# Reading a Nanobody Interface on a PAS Domain Protein, One Swap at a Time

The surface studied here asks for several kinds of chemistry at once. Aromatic and aliphatic side chains lie close to polar groups and to charges of both signs. A binder must cover the greasy parts with matching nonpolar surface, meet the charges with opposite ones, and avoid burying a polar group with no partner.

The target is a PAS domain-containing protein from Nitrospinaceae. PAS domains are a widespread family of sensory and signalling modules. The binder is a nanobody, a single antibody domain that reaches its target through three loops (CDR1, CDR2 and CDR3) and sometimes through its framework. All structures and all changes in binding described here are computed, not measured in a laboratory.

Target sequence: MIGPLIPNDTPKSPTPAIPTNASTNVIYADKDLNIQYMNPACEKTLKTLEQYLPVKVDEILGKSIDIFHQNPAHQRKILADHRNLPHQVITQLGPKKIYILVSVIYDNKQDYLGLRLSWSVVTEK

Starting nanobody sequence: QVQLVESGGGLVQPGRSLRLSCAASGYTISDAYLAWYRQAPGKQRELVASITSSGSTYYADSVKGRFTISRDNGKNTVYLQMNSLKPEDTAVYYCNVDIARYWGQGTQVTVSS

In silico complex, binder last:
Amino acid sequence: MIGPLIPNDTPKSPTPAIPTNASTNVIYADKDLNIQYMNPACEKTLKTLEQYLPVKVDEILGKSIDIFHQNPAHQRKILADHRNLPHQVITQLGPKKIYILVSVIYDNKQDYLGLRLSWSVVTEK
Amino acid sequence: QVQLVESGGGLVQPGRSLRLSCAASGYTISDAYLAWYRQAPGKQRELVASITSSGSTYYADSVKGRFTISRDNGKNTVYLQMNSLKPEDTAVYYCNVDIARYWGQGTQVTVSS
Repeated sequence: MIGPLIPNDTPKSPTPAIPTNASTNVIYADKDLNIQYMNPACEKTLKTLEQYLPVKVDEILGKSIDIFHQNPAHQRKILADHRNLPHQVITQLGPKKIYILVSVIYDNKQDYLGLRLSWSVVTEK
Repeated sequence: QVQLVESGGGLVQPGRSLRLSCAASGYTISDAYLAWYRQAPGKQRELVASITSSGSTYYADSVKGRFTISRDNGKNTVYLQMNSLKPEDTAVYYCNVDIARYWGQGTQVTVSS
């Protein structure tokens, strides 16, 4: 089993940039947990899984991350406490197992800006 | 070195318009996520508008129908057209390139009668 990318339970780290040309699937959610950005890799991967999504890929921007959760209040509670972050989640989307790493994004004054969701389809049979 | 320079802010009366510009140097924005944030005194910074490299846009509910984000890749510049300005729009406006990666120093917009 491959563990989480970076366990970080110390004081605020410098905000990592979200490169728009990254090959990893990336989503940015704002402070209200509304989806503000998906990189091109994420859009391509979600298109291949579109039949399992609650909305079409071109309708995701602006939607709450709640559309992907059965218990949104629970998820919001976990994510609101930044001591829980980074947070590793393994879940299902249709027939695919999905690995997600949720981390905090800070602005240039080190104030909370939102969440980065870095995710991938787990390779398996 | 990457620099983002905002311009176009100022003091205006309610109902008037302003156009903000953010010119980038040292970085090509054509493939970048571009955004305008604002921060009013005593409040947290909030996303106002964003535009993806493919041209998809997002607007905060408080500005929908009044503000328009656009990009000019040839001039390496992102714009925010702000129409029908309200006192509630008073804030420092920040240009952001590549989600939290590069920030301008901000331009003040004050809407007051």

Residues are counted sequentially along each chain, not by an antibody numbering scheme.

In the starting model, the nanobody's framework carries much of the polar contact. Its R45 forms a salt bridge with the target's D107 and hydrogen bonds to K31 (through the backbone) and N108, though it also sits near the like-charged K109. Its Q44 and Y94 hydrogen-bond to the target's K31 and K109. Binder W103 packs against D107, N108 and L113, and binder L47 against Q36. The loops cover the region around the target's I18, Y28, Q36 and Y37, and most of the swaps below fall there.

Each design is compared with the parent sequence, meaning the best design so far. A swap is carried forward only if it improves on that parent.

## 1. Y33R and Y58F

Q: The parent sequence is the starting nanobody. What happens when Y33 in CDR1 becomes arginine and Y58 in CDR2 becomes phenylalanine?

A: This design is predicted to bind far worse, so the parent stays. Y33 had packed on the target's Y37, and Y58 on its Q36. Neither replacement settles into a placement the model trusts. A positive charge in place of an aromatic ring may be costly beside Y37, but the two swaps came together and their effects can't be separated.

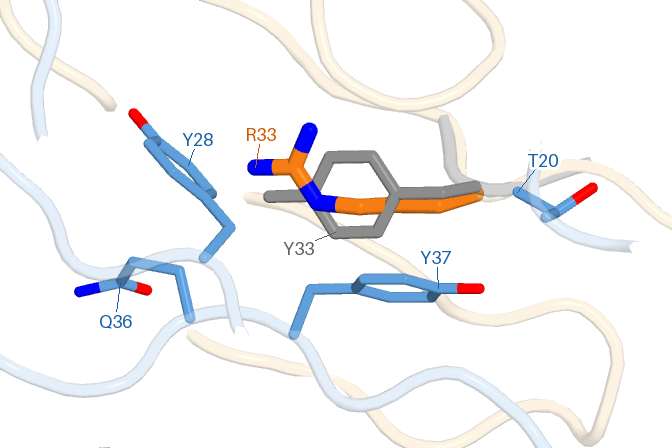
Close-up of Y33R laid onto the earlier pose, with the old side chain gray, the new one orange, and the target's T20, Y28, Q36 and Y37 blue. These views use one predicted model apiece and draw its polar contacts as dashes; the text follows the consensus of the predictions, so the two can differ.

## 2. Y33F

Q: What if Y33 becomes phenylalanine, keeping the ring but dropping the hydroxyl?

A: Predicted affinity is about the same, and the parent is kept. F33 still packs on the target's Y37 and now also touches Q36. The hydroxyl probably contributes little here, since the aromatic surface remains without it.

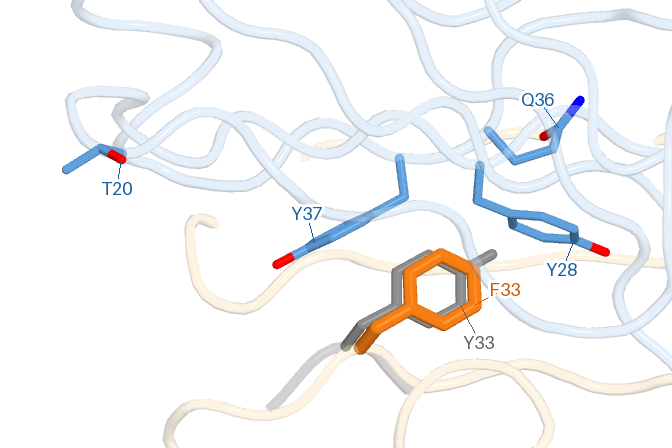
Close-up of Y33F with the target's T20, Y28, Q36 and Y37.

## 3. Y33L

Q: Does position 33 need a ring at all? Here Y33 becomes leucine.

A: The prediction shows no real change, so Y33 stays in the parent. L33 packs on the target's Y37 just as the tyrosine did. In this parent, a nonpolar side chain of reasonable size seems to be enough.

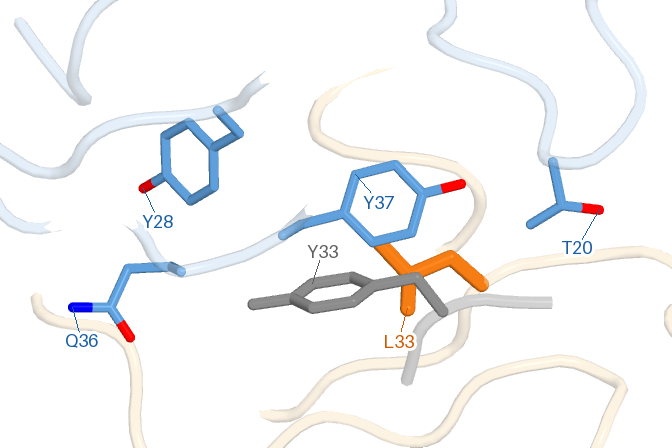
Close-up of Y33L with the target's T20, Y28, Q36 and Y37.

## 4. D98R and I99F

Q: Two neighbours in CDR3 change together: D98 becomes arginine and I99 becomes phenylalanine. How does the design fare?

A: It comes out far behind in the prediction, and neither swap is kept. D98 had hydrogen-bonded to the target's T20, while I99 packed on I18, Y28 and Y37. Both new side chains lack a trusted placement. One swap reverses a charge and the other adds bulk, and either could be at fault.

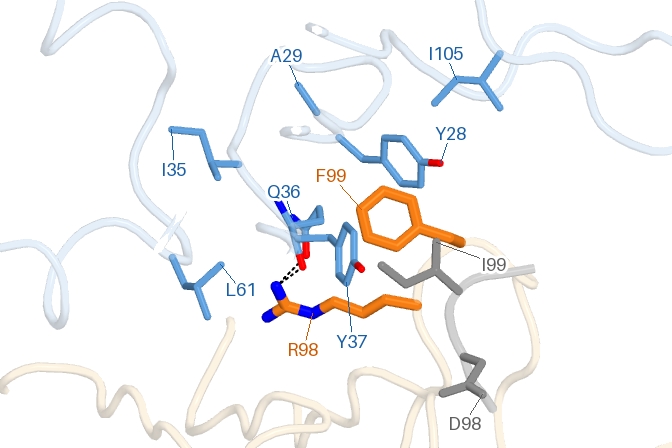
Close-up of I99F and D98R with the target's Y28, A29, I35, Q36, Y37, L61 and I105.

## 5. R101S

Q: R101, near the end of CDR3, becomes serine. Is the long, charged side chain needed?

A: Apparently not: predicted binding is roughly unchanged, and the parent stays as it was. R101 had packed on the target's A17, whereas S101 uses its side chain to hydrogen-bond to the backbone of that same residue. One modest contact seems to have replaced another.

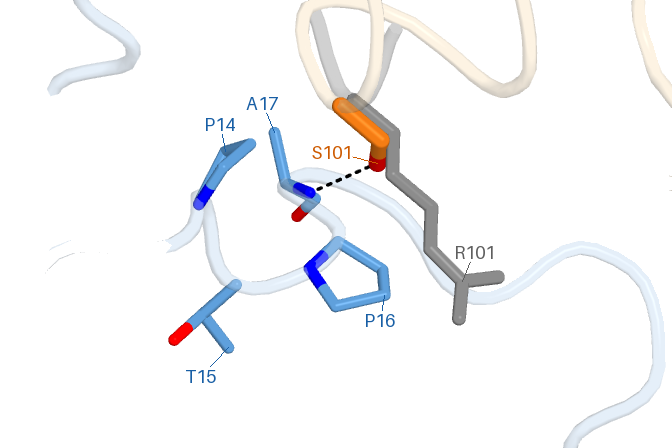
Close-up of R101S with the target's P14, T15, P16 and A17.

## 6. S50T

Q: S50 in CDR2 becomes threonine, a gain of one methyl group. Does it matter?

A: Predicted binding stays about level, so S50 remains. Both the old and the new side chain only graze the target's Q36. Elsewhere, binder R45 no longer packs on the target's D107, yet the overall prediction hardly moves. So small an addition at so light a contact would be expected to do little.

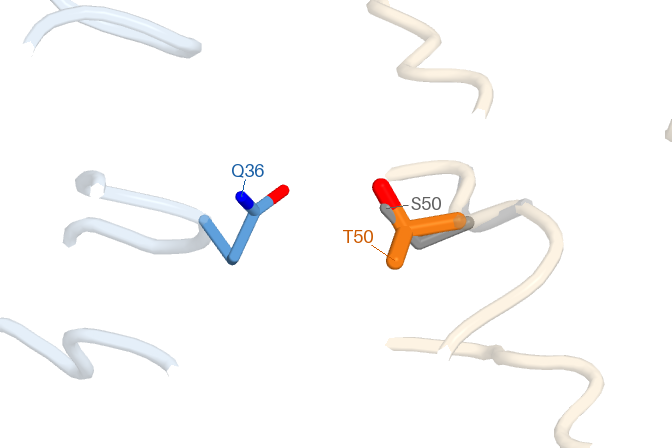
Close-up of S50T with the target's Q36.

## 7. I99G

Q: I99 becomes glycine, with nothing else altered. What does this say about the position?

A: The design is a far poorer predicted binder, and I99 is retained. The isoleucine had packed on the target's I18, Y28 and Y37, while the model gives no dependable placement for G99. Glycine has no side chain to offer those nonpolar and aromatic neighbours, which probably explains much of the loss.

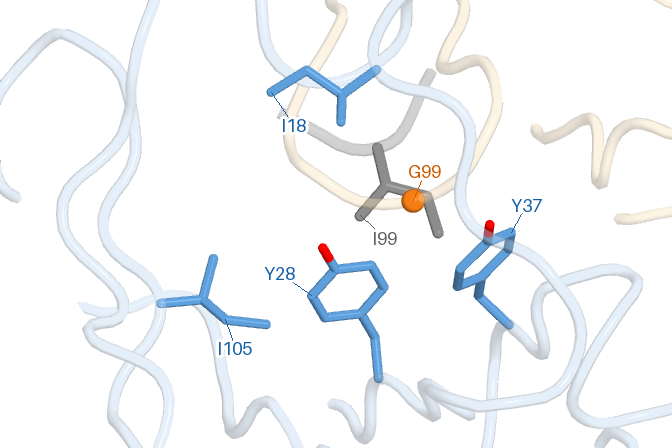
Close-up of I99G with the target's I18, Y28, Y37 and I105.

## 8. I99A and R101E

Q: I99 becomes alanine while R101 becomes glutamate. Can this pair hold the interface?

A: It is expected to reduce affinity greatly, and the parent is unchanged. I99's packing on the target's I18, Y28 and Y37 and R101's packing on A17 both give way to uncertain placements. Alanine offers less nonpolar surface and glutamate reverses a charge, but this design can't say which matters more.

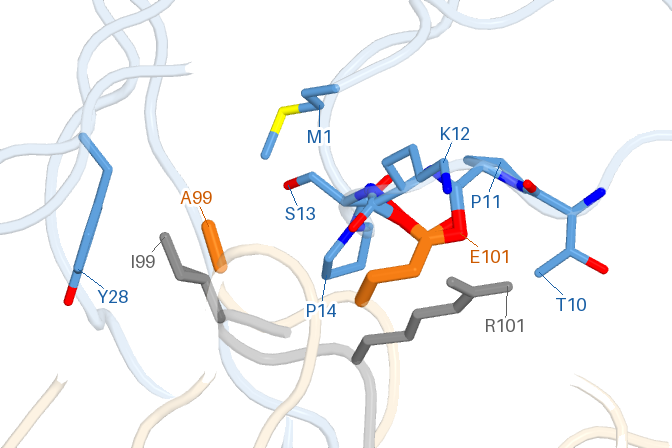
Close-up of I99A and R101E with the target's M1, T10, P11, K12, S13, P14 and Y28.

## 9. Y33F and I99V

Q: Y33 becomes phenylalanine again, this time with I99 trimmed to valine. What is the joint result?

A: Predicted binding is stronger, and both swaps enter the parent sequence. F33 packs on the target's Y37, as Y33 did. V99 keeps its packing on Y28 and Y37 but not on I18. Y33F alone had made little difference, so valine may matter here, directly or in combination, though the contact list itself shows no gain.

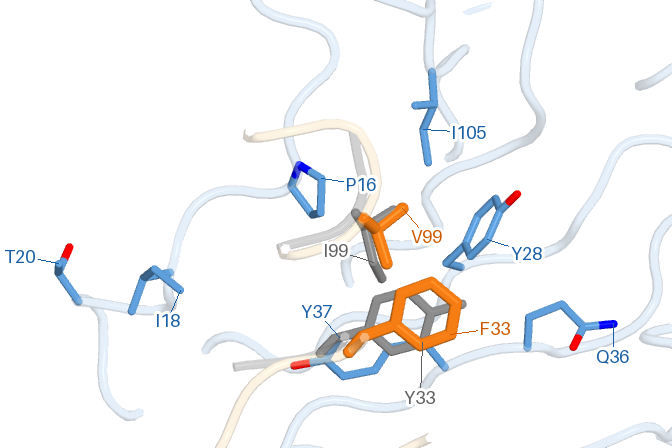
Close-up of I99V and Y33F with the target's P16, I18, T20, Y28, Q36, Y37 and I105.

## 10. D98L

Q: The parent now carries F33 and V99. What happens when D98 in CDR3 becomes leucine?

A: The design is predicted to bind far worse, so D98 stays. In this parent, D98 makes only slight contact with the target's I18, and L98 has no reliable placement. Leucine removes both charge and polarity, which may be unwelcome here, but such a light contact doesn't account for so large a loss.

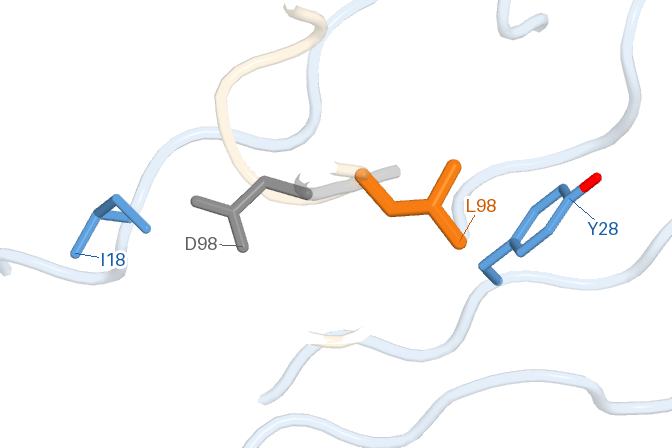
Close-up of D98L laid onto the earlier pose with the target's I18 and Y28.

## 11. V99L

Q: V99 becomes leucine, which is also nonpolar but longer. Is greasiness enough?

A: Evidently not, as this design falls far behind in the prediction and V99 remains. The valine had packed on the target's Y28 and Y37, and the leucine finds no trusted position. Size and shape probably matter here along with nonpolar character.

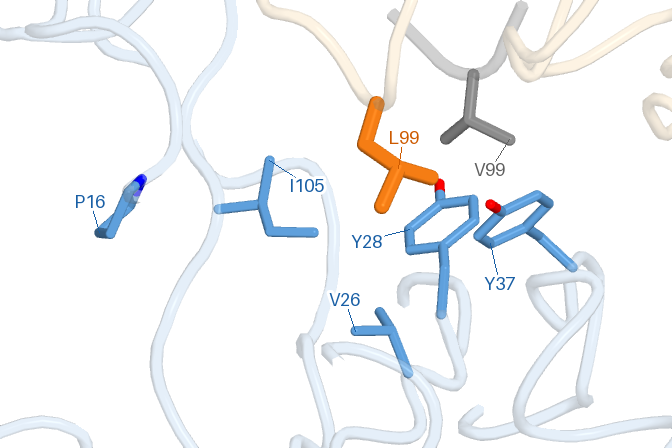
Close-up of V99L with the target's P16, V26, Y28, Y37 and I105.

## 12. T52L

Q: T52 in CDR2 becomes leucine. Can this position contribute?

A: Yes: the swap is expected to enhance affinity, and L52 joins the parent sequence. T52 had no lasting contact with the target, whereas L52 packs on the target's L61. Pairing one nonpolar side chain with another is a likely reason for the gain.

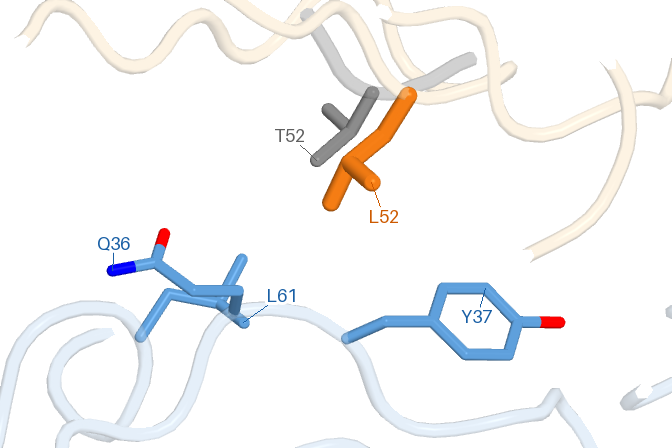
Close-up of T52L with the target's Q36, Y37 and L61.

## 13. F33Y and A100S

Q: F33 returns to tyrosine while A100 in CDR3 becomes serine. Does the parent, now with L52, tolerate the pair?

A: Predicted binding is much weaker, and neither swap is kept. F33 had packed on the target's Y28 and Y37, but Y33 keeps only Y37. Position 100 makes only light contacts before and after, shifting from I105, Y106 and L113 to a spread from T15 to I18 plus I105 and Y106. The contacts don't show which swap does the harm.

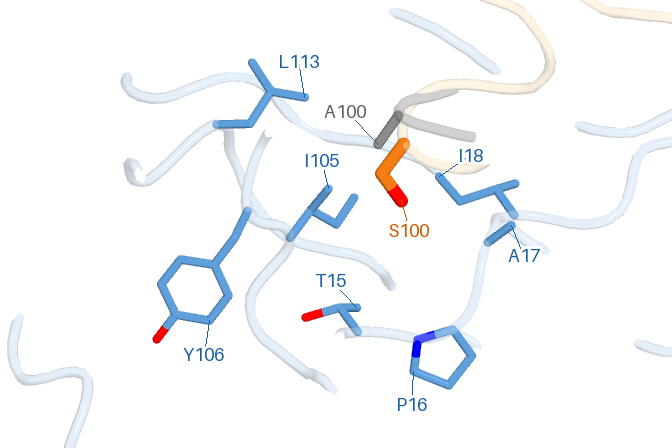
Close-up of A100S with the target's T15, P16, A17, I18, I105, Y106 and L113.

## 14. F33S

Q: F33 alone becomes serine. Can a small polar side chain serve in CDR1?

A: This is a far poorer predicted binder, so F33 stays. S33 still packs on the target's Y37 but loses Y28, and new packing by binder L52 on Y37 doesn't make up the difference. Serine is small and polar, so it likely offers these aromatic neighbours too little nonpolar surface.

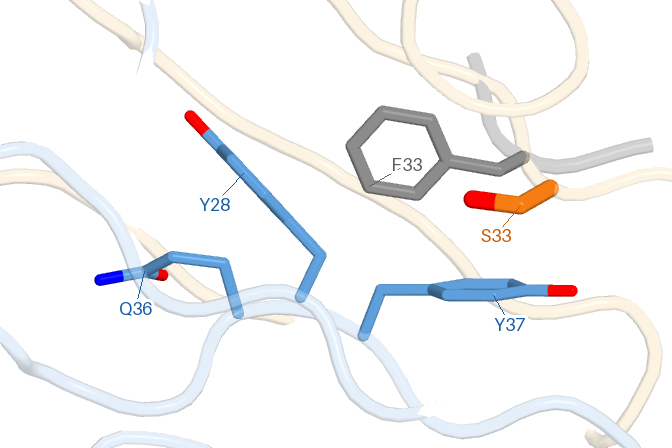
Close-up of F33S with the target's Y28, Q36 and Y37.

## 15. Y58W

Q: Y58 in CDR2 becomes tryptophan, a larger aromatic. What follows?

A: The design comes out ahead in the prediction, and W58 is carried forward. Both the old and the new side chain pack on the target's Q36, so the list of partners doesn't explain the gain. The broader aromatic surface may simply cover more of the same neighbour.

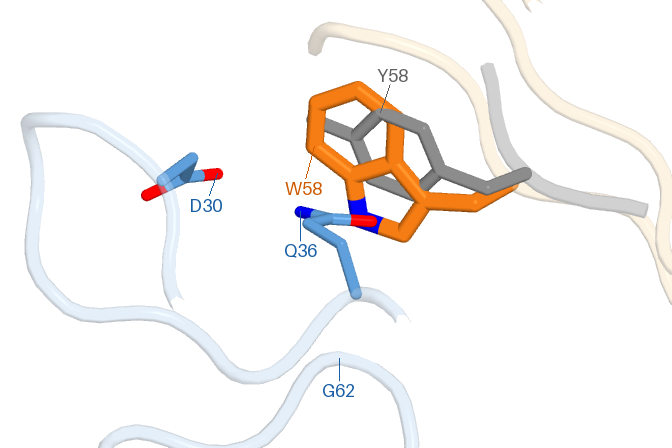
Close-up of Y58W with the target's D30, Q36 and G62.

## 16. V99D

Q: With W58 now in the parent, V99 becomes aspartate. How does a negative charge fare in CDR3?

A: Predicted affinity drops sharply, and V99 is kept. The valine had packed on the target's I18, Y28 and Y37, and D99 gets no dependable placement. A charged group is probably a poor match for these nonpolar and aromatic side chains.

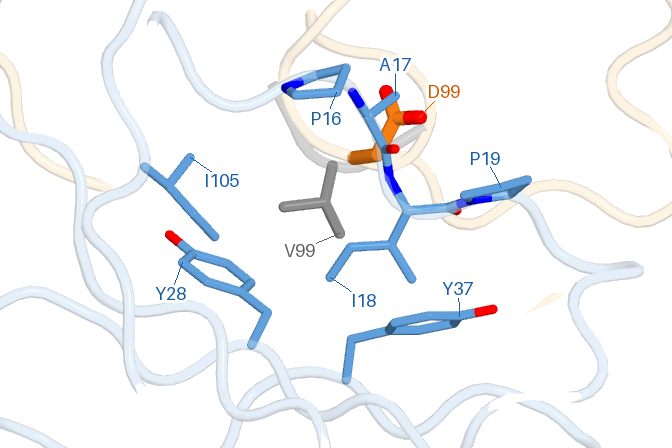
Close-up of V99D laid onto the earlier pose with the target's P16, A17, I18, P19, Y28, Y37 and I105.

## 17. R101F

Q: R101 becomes phenylalanine. Would an aromatic ring serve better beside the target?

A: It is predicted to bind worse, so R101 stays. Both side chains pack on the target's A17, and the contacts therefore leave the loss unexplained.

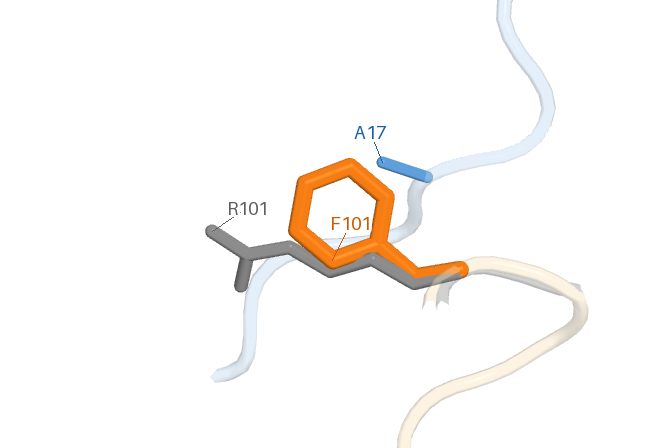
Close-up of R101F with the target's A17.

## 18. V99I

Q: V99 goes back to isoleucine, the residue of the starting nanobody. Does the current parent accept it?

A: Predicted binding is weaker, though not drastically, and V99 remains. I99 packs on the target's Y28 and Y37 but gives up I18. The extra carbon may fit less well here, which suggests that valine suits this parent better.

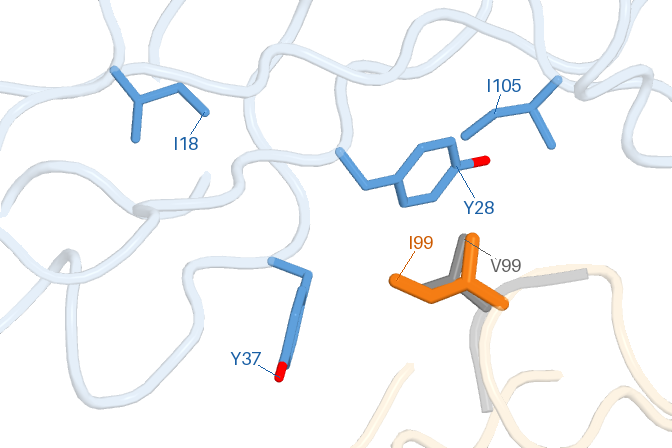
Close-up of V99I with the target's I18, Y28, Y37 and I105.

## 19. S50Y

Q: S50 in CDR2 becomes tyrosine. Is there room for a large aromatic side chain?

A: Probably not: the design falls far behind in the prediction, and S50 is retained. The serine had only brushed the target's Q36, and Y50 has no trusted placement. The large increase in size is the likeliest problem.

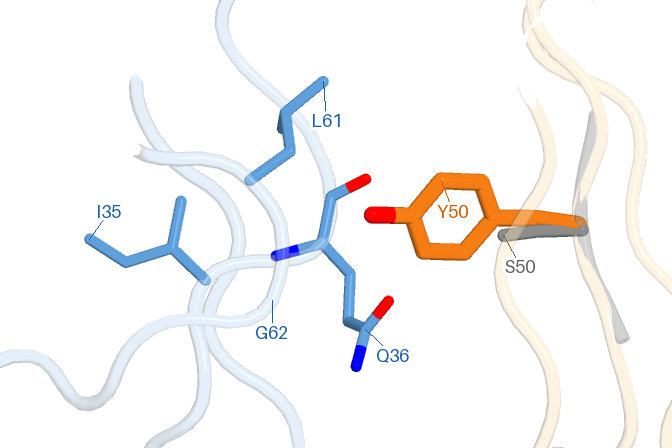
Close-up of S50Y laid onto the earlier pose with the target's I35, Q36, L61 and G62.

## The design that emerges

The overall best design carries Y33F, T52L, Y58W and I99V, and it is predicted to bind far better than the starting nanobody. Confidence in its modelled interface is moderate.

Final nanobody sequence: QVQLVESGGGLVQPGRSLRLSCAASGYTISDAFLAWYRQAPGKQRELVASILSSGSTWYADSVKGRFTISRDNGKNTVYLQMNSLKPEDTAVYYCNVDVARYWGQGTQVTVSS

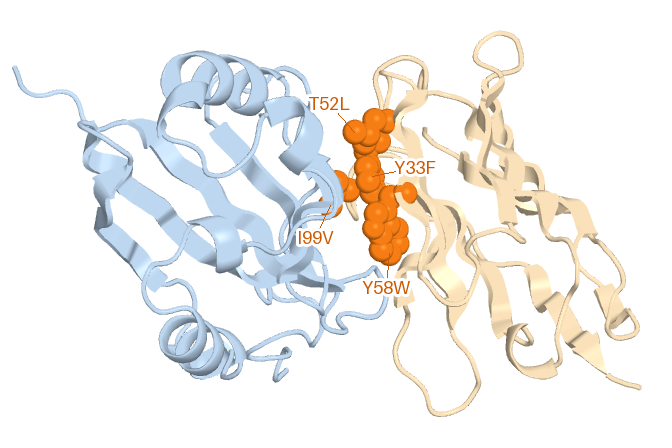
The whole final complex, with the target pale blue, the binder pale orange, and the side chains that differ from the start shown as orange spheres.

## What this target wants from a binder

The predictions favor a compact nonpolar side chain at binder position 99, facing the target's I18, Y28 and Y37. Valine does best. Isoleucine is workable but weaker in the later parent, while glycine, leucine and aspartate each cost a great deal on their own. Alanine and phenylalanine appeared only in poor pairs, so their own effects remain open.

At position 33, the predictions favor nonpolar surface against the target's Y28 and Y37. Phenylalanine, tyrosine and leucine were nearly equal in the starting nanobody, and serine was clearly unfavorable later. Arginine failed only alongside another swap.

In CDR2, leucine at position 52 suits the target's L61, and tryptophan at 58 suits Q36. Position 50 is best kept small: threonine changed little, but tyrosine was costly.

Aspartate at 98 is worth keeping, since leucine was much worse, although the contacts don't show why. Position 101 tolerates arginine or serine, with phenylalanine less favored.

The framework contacts to the target's K31, D107, N108 and K109 were never swapped, so their importance is inferred from charge and polarity alone. Keeping them is the cautious choice.